The starting design is a 120-residue nanobody (VHH) that sits against several strands and the adjoining loops of its target, the nickel-type superoxide dismutase maturation protease from Cyanophyceae. All structures here, and every judgement that a substitution strengthens, weakens or preserves binding, are computed rather than measured.

Target sequence, possibly one domain of the protein: MVLWLLRQRRRFRVVGASMLPLLEPGVEVLIDPSAYRQQRPQPGDLVVADHPRQPGLLLIKWVVYVDADGCFLQGLNAMESTDSRKFGLVPWAGLVGQVVCRLP

Starting design: QVQLVETGGGLVQAGGSLRLSCAASGNTSSITIMGWFRQAPGKQRELVAAIASDGNTLYADSVKGRFTISRDNTKGSVYLQMNSLKPEDTAVYYCAAFGTSPSGILLKYWGRGTQVTVSS

Numbering is sequential along each chain and follows no antibody scheme. In CDR1, binder Ile33 lies against target Leu22, Trp62 and Leu76. CDR2 meets target Pro21 and the stretch from Gln74 to Asn77, while CDR3 reaches target Gly44, Asp45, Trp62 and the strand from Val99 to Arg102. The framework also takes part, with binder Phe37 against target Pro43 and Gly44, and binder Leu47 sharing a backbone hydrogen bond with target Val64. Each candidate is made from, and compared with, the best design so far, called the working design.

The first candidate is D54N in CDR2, where Asp54 rests against target Pro21. It is predicted to bind better and becomes the working design. Asn54 keeps the same contact, so the gain may come from removing a charge beside a nonpolar ring while preserving the side chain's shape.

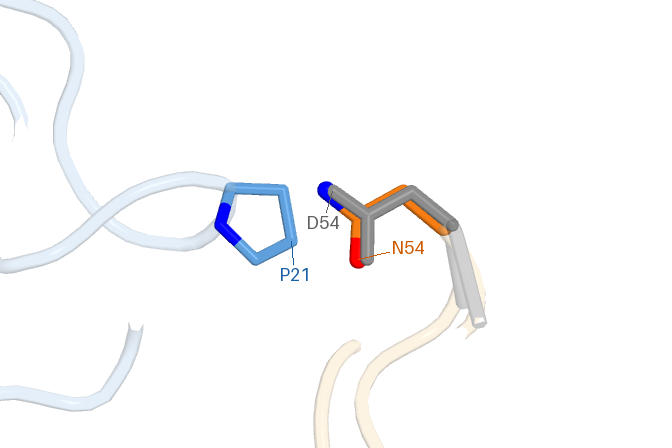
D54N beside target Pro21, with the old side chain in gray, the new one in orange and the target in blue. Only one of the repeated predictions is pictured each time, with dashes for its possible hydrogen bonds; the text follows the consensus of the predictions, so the two can differ.

L106I alters CDR3, where Leu106 touches target Leu46, Val99 and Val100 and shares a backbone hydrogen bond with Val100. Predicted affinity is about the same, and leucine stays. Ile106 keeps the bond and the Val100 contact but exchanges Leu46 and Val99 for target Cys101, apparently an even trade.

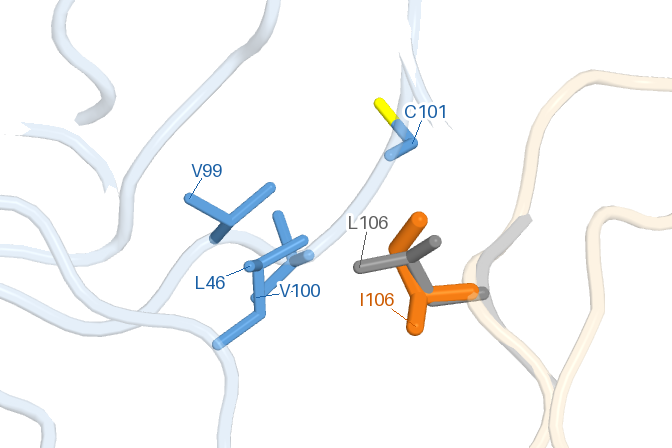
L106I with target Leu46, Val99, Val100 and Cys101.

T100D replaces a CDR3 threonine that lies against target Arg102. The modelled interaction gets weaker. Asp100 forms a salt bridge with that arginine, but binder Leu106 loses contact with target Leu46. The new charge pair may not repay the lost packing and the cost of stripping water from a carboxylate.

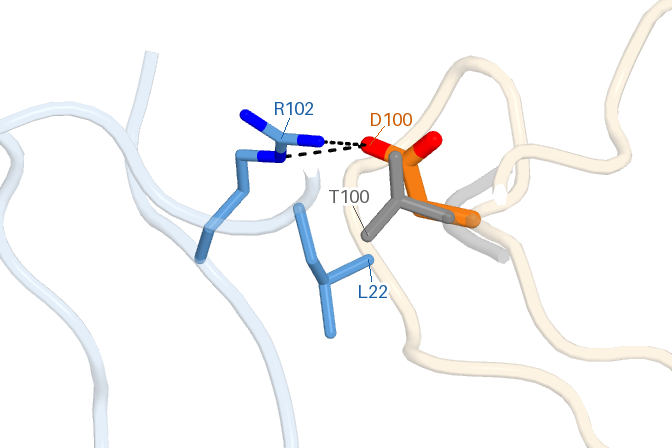
T100D with target Leu22 and Arg102.

Lys108 in CDR3 forms a salt bridge with target Asp45, and K108M swaps it for an uncharged chain of similar length. Predicted affinity decreases sharply. The nanobody can no longer be placed reliably on the target, which suggests that this charge pair helps anchor the loop.

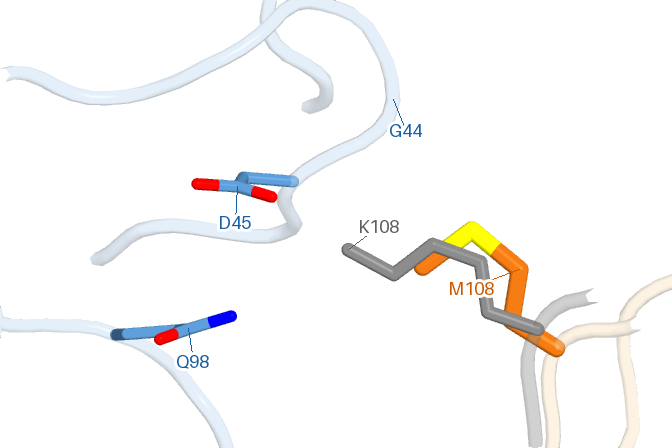
K108M with target Gly44, Asp45 and Gln98.

L58R changes a CDR2 leucine in contact with target Gln74 and Leu76. This candidate is predicted to bind far worse. Arg58 hydrogen-bonds to target Gln74 and the Gly75 backbone and touches Ala78, but it leaves Leu76 and comes close to target Arg85. Repulsion between the positive charges probably outweighs the new bonds.

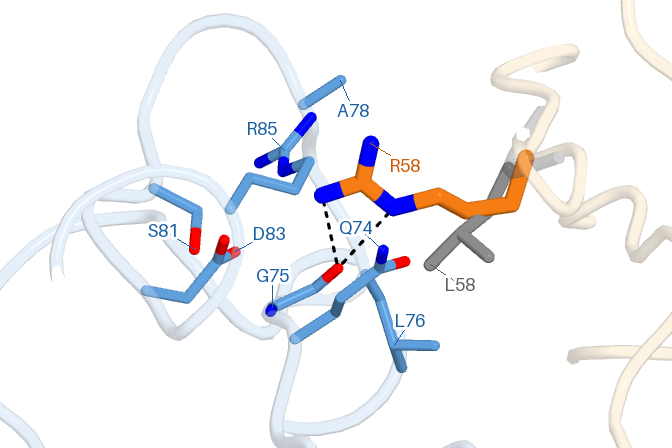
L58R with target Gln74, Gly75, Leu76, Ala78 and Arg85.

Next in the binder chain is Tyr59, which only grazes target Gln74. With Y59V the modelled interaction is essentially unchanged, and tyrosine is retained. Val59 has no lasting contact with the target, and binder Leu58 loses target Leu76. The aromatic ring seems to contribute little to this interface.

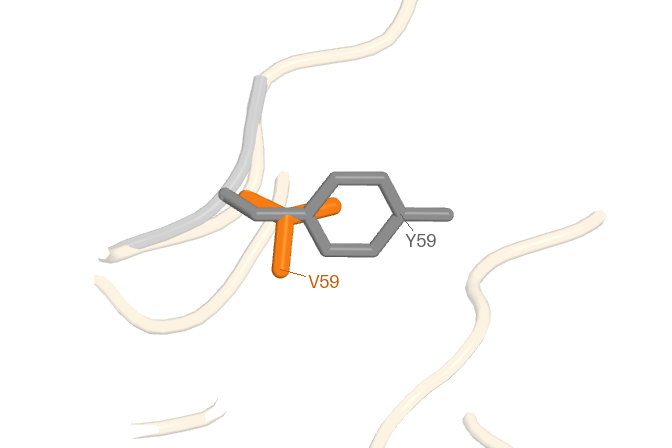
Y59V, with no target residue near enough to be shown.

L58Q puts an amide in place of the leucine that meets target Gln74 and Leu76. Predicted affinity increases, and the working design becomes D54N+L58Q. Gln58 lies against target Trp62 and hydrogen-bonds to Trp62, Gln74 and the Gly75 backbone, while binder Phe37 and Leu47 also gain contact with that tryptophan. Glutamine likely satisfies polar groups that leucine cannot, without bringing the charge of arginine.

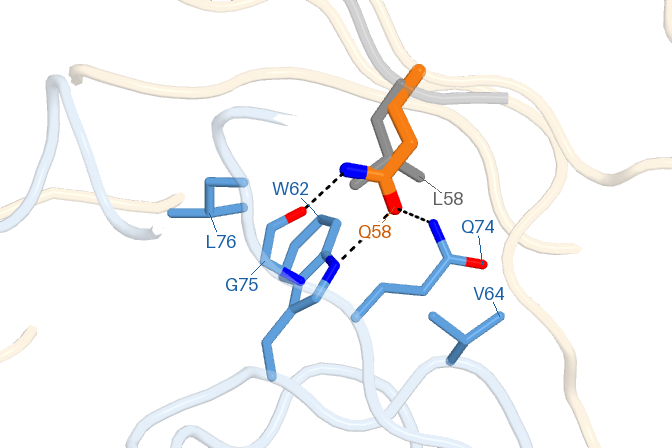
L58Q with target Trp62, Val64, Gln74, Gly75 and Leu76.

A52E replaces a small CDR2 side chain that sits against target Pro21. The modelled interaction gets much weaker. No dependable binding arrangement emerges, so the new contacts are unknown. A plausible reading is that a long, charged side chain cannot fit where a methyl group met the proline.

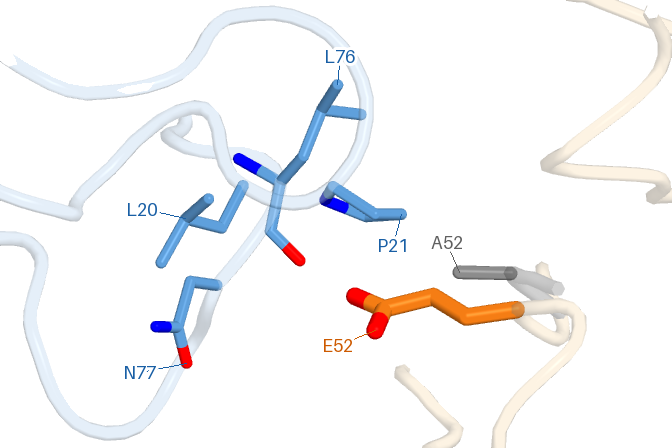
A52E with target Leu20, Pro21, Leu76 and Asn77.

I33V trims a CDR1 isoleucine that touches target Pro21 and Leu76 in the working design. The candidate is predicted to bind about equally well and is not carried forward. Val33 keeps Leu76 and gives up Pro21, so reaching the proline from here appears to matter little.

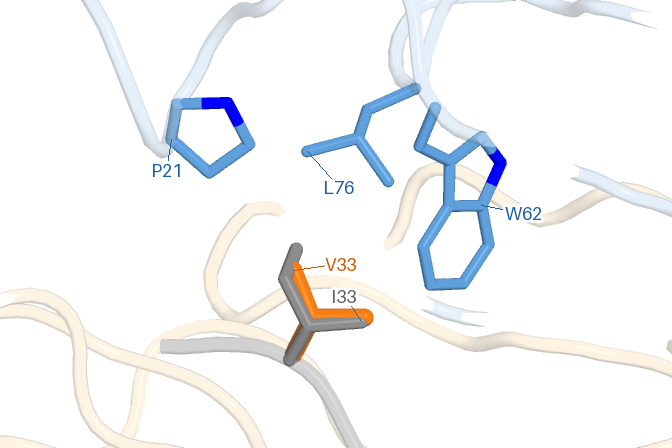
I33V with target Pro21, Trp62 and Leu76.

Q58S shortens the glutamine that hydrogen-bonds to target Trp62, Gln74 and the Gly75 backbone. A large decrease in predicted affinity follows. Ser58 retains only the bond to Gln74. Taken with leucine and arginine, this suggests that the position needs a neutral polar group on a chain long enough to span these partners.

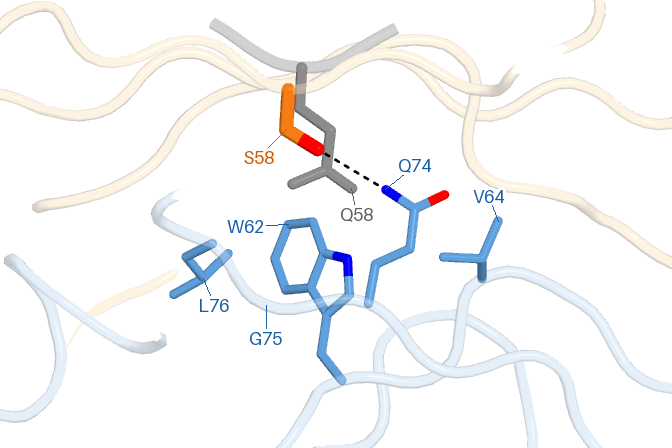
Q58S with target Trp62, Val64, Gln74, Gly75 and Leu76.

In CDR3, F98L replaces a phenylalanine that contacts target Gly44 and Trp62. The modelled interaction gets stronger, making D54N+L58Q+F98L the working design. Leu98 settles among target Leu22, Leu46 and Leu76, and binder Lys108 picks up contact with target Gly44. A smaller, branched side chain probably fits this cluster of leucines better than a flat ring does.

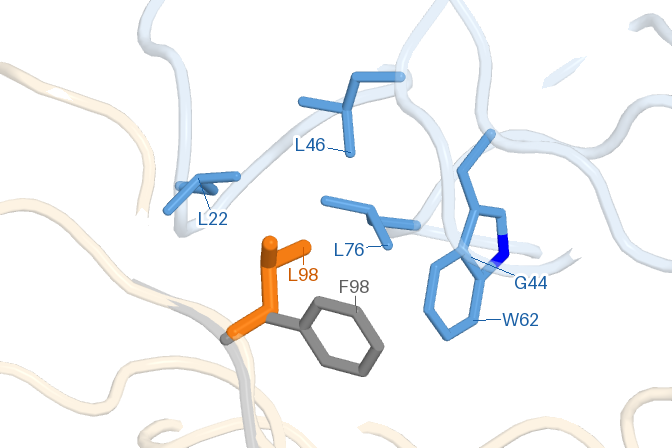
F98L with target Leu22, Gly44, Leu46, Trp62 and Leu76.

L106M brings a flexible, unbranched chain to the site where leucine meets target Leu46, Val99 and Val100. Predicted affinity holds roughly steady, so Leu106 remains. Met106 keeps those contacts and the backbone bond and adds target Leu22 and Cys101, but binder Leu98 loses target Leu22 and Leu76. The two binder side chains may be competing for the same surface.

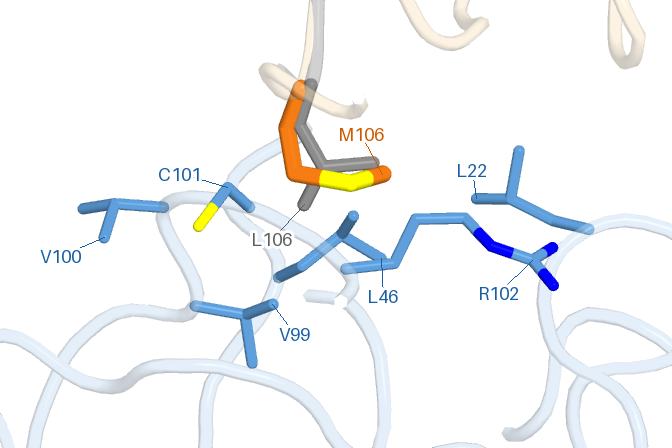
L106M with target Leu22, Leu46 and Val99 through Arg102.

G99A adds a methyl group to a CDR3 glycine that just brushes target Leu22. The result is predicted to bind worse. Ala99 makes no stable target contact. Binder Leu106 gains target Cys101 and binder Lys108 bonds to the target Pro43 backbone, but Leu98 loses target Leu76 and Leu106 loses target Leu46. The loop seems to shift away from the leucine cluster.

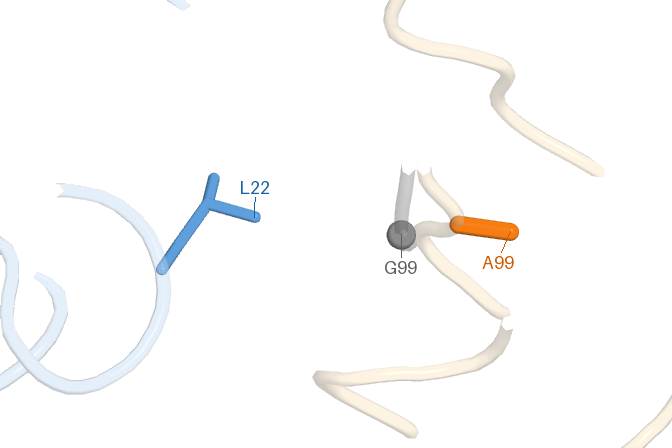
G99A with target Leu22.

G99T places a branched, polar side chain at the same glycine beside target Leu22. Here too, predicted affinity decreases. Thr99 finds no steady partner, the changes seen with alanine recur, and binder Leu106 also loses target Val99. Both results suggest that the loop relies on the small size or backbone freedom of glycine.

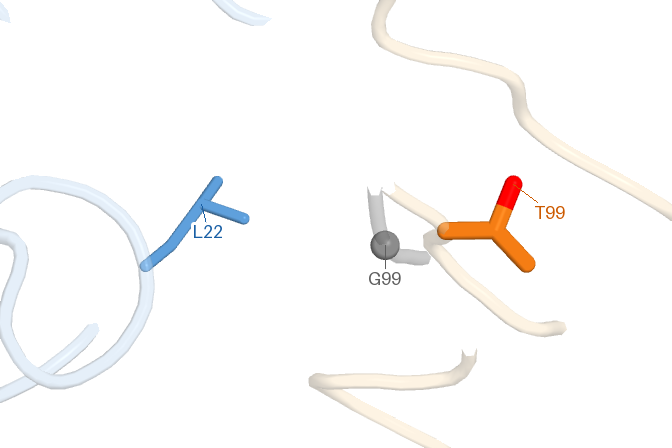
G99T with target Leu22.

I33V comes up again, now with Leu98 in the binder and Ile33 touching only target Leu76. The modelled interaction stays about as strong, and isoleucine is kept. Val33 preserves that contact, so either branched side chain appears adequate.

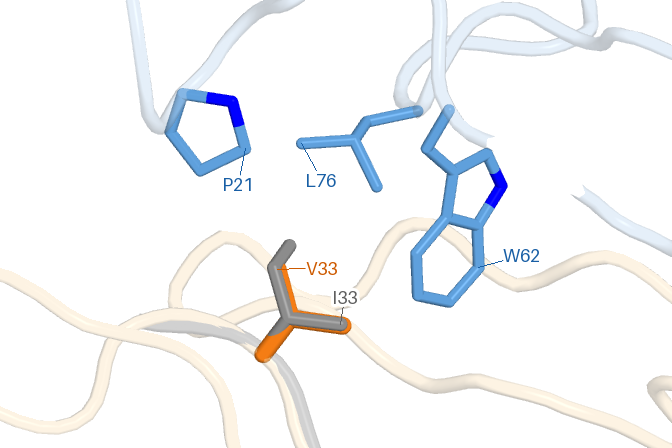
I33V shown with target Pro21, Trp62 and Leu76.

G104V changes a CDR3 glycine whose backbone hydrogen-bonds to that of target Arg102. This candidate is predicted to bind worse. The bond survives and binder Leu106 gains target Cys101, but Leu106 loses target Leu46 and binder Leu98 loses target Leu76. As at position 99, replacing glycine may reshape the loop at the expense of packing elsewhere.

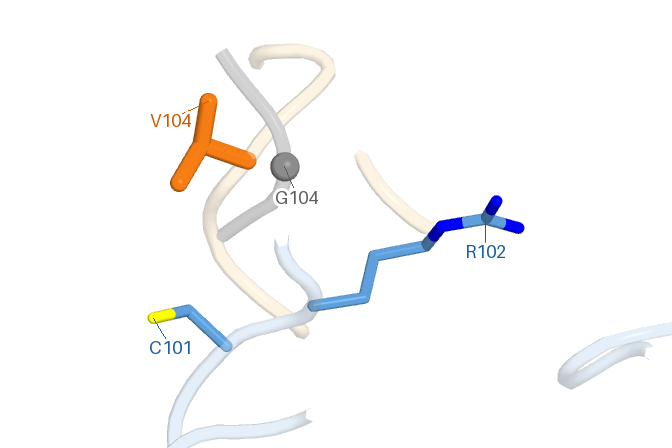
G104V with target Cys101 and Arg102.

S53N enlarges a CDR2 serine that makes only glancing contact with target Pro21. Predicted affinity is little changed, and serine stays. Asn53 is just as peripheral, which probably explains why the exchange is tolerated.

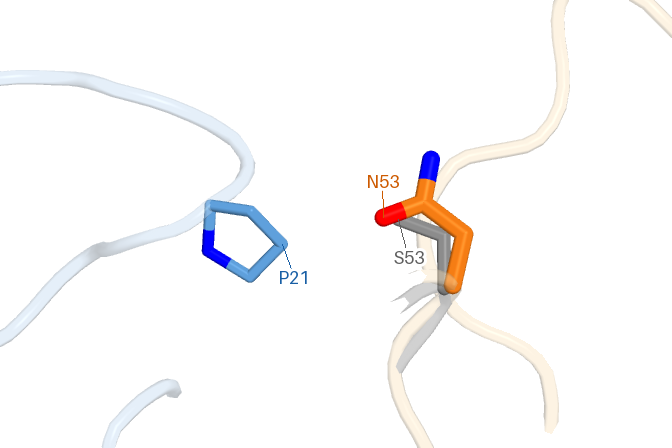
S53N with target Pro21.

T32F introduces an aromatic ring in CDR1, where Thr32 rests against target Pro21 and Leu22. The modelled interaction gets weaker. Phe32 touches target Leu22 and Leu76 but leaves Pro21. Binder Ile33 gains target Trp62 and binder Lys108 bonds to the target Pro43 backbone, while binder Leu98 and Thr100 lose target Leu76 and Arg102, respectively. The ring may crowd a patch that CDR3 already fills.

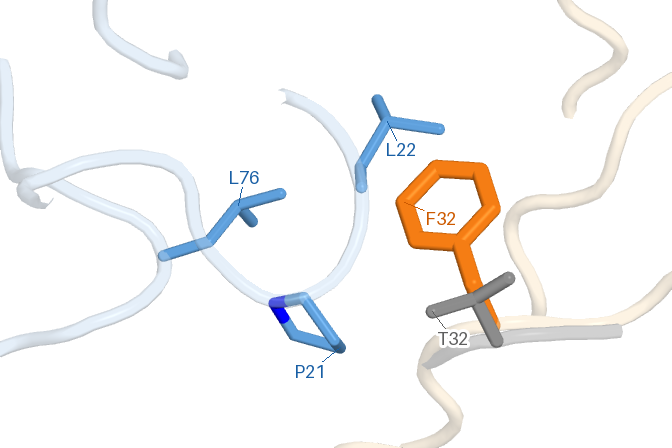
T32F with target Pro21, Leu22 and Leu76.

The best design overall is D54N+L58Q+F98L. It is predicted to bind far better than the starting design, and its interface is modelled with confidence.

Final design: QVQLVETGGGLVQAGGSLRLSCAASGNTSSITIMGWFRQAPGKQRELVAAIASNGNTQYADSVKGRFTISRDNTKGSVYLQMNSLKPEDTAVYYCAALGTSPSGILLKYWGRGTQVTVSS

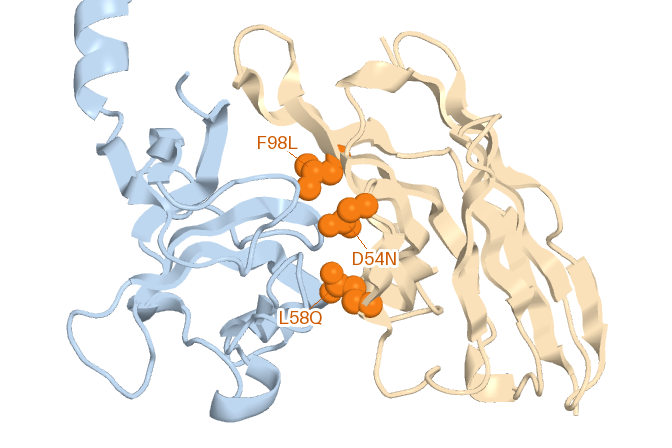
The whole final complex, with the target in pale blue, the binder in pale orange and the substituted side chains as orange spheres.

Against this target, the predictions favor medium-sized aliphatic side chains on the hydrophobic surface. Binder Leu98 fits among target Leu22, Leu46 and Leu76, supported by binder Ile33 and Leu106. Valine at 33, or isoleucine or methionine at 106, serves about as well. Binder position 58 does best with glutamine, which is neutral and long enough to hydrogen-bond to target Trp62 and Gln74 and, in the final model, the backbones of Gly75 and Leu76. Around target Pro21, the preference is for compact, uncharged binder residues, namely Thr32, Ala52 and Asn54.

The predictions also favor keeping binder Lys108 paired with target Asp45, and glycine at binder positions 99 and 104. The final interface retains the framework contacts of Phe37 and Leu47, along with backbone bonds from binder Leu47, Gly104 and Leu106 to the target's strands. The changes to avoid are glutamate at 52, aspartate at 100, arginine or a short serine at 58, a bulky ring at 32 and loss of the charge at 108. An added contact tends not to raise predicted affinity when it comes at the cost of CDR3's packing against the target's leucines.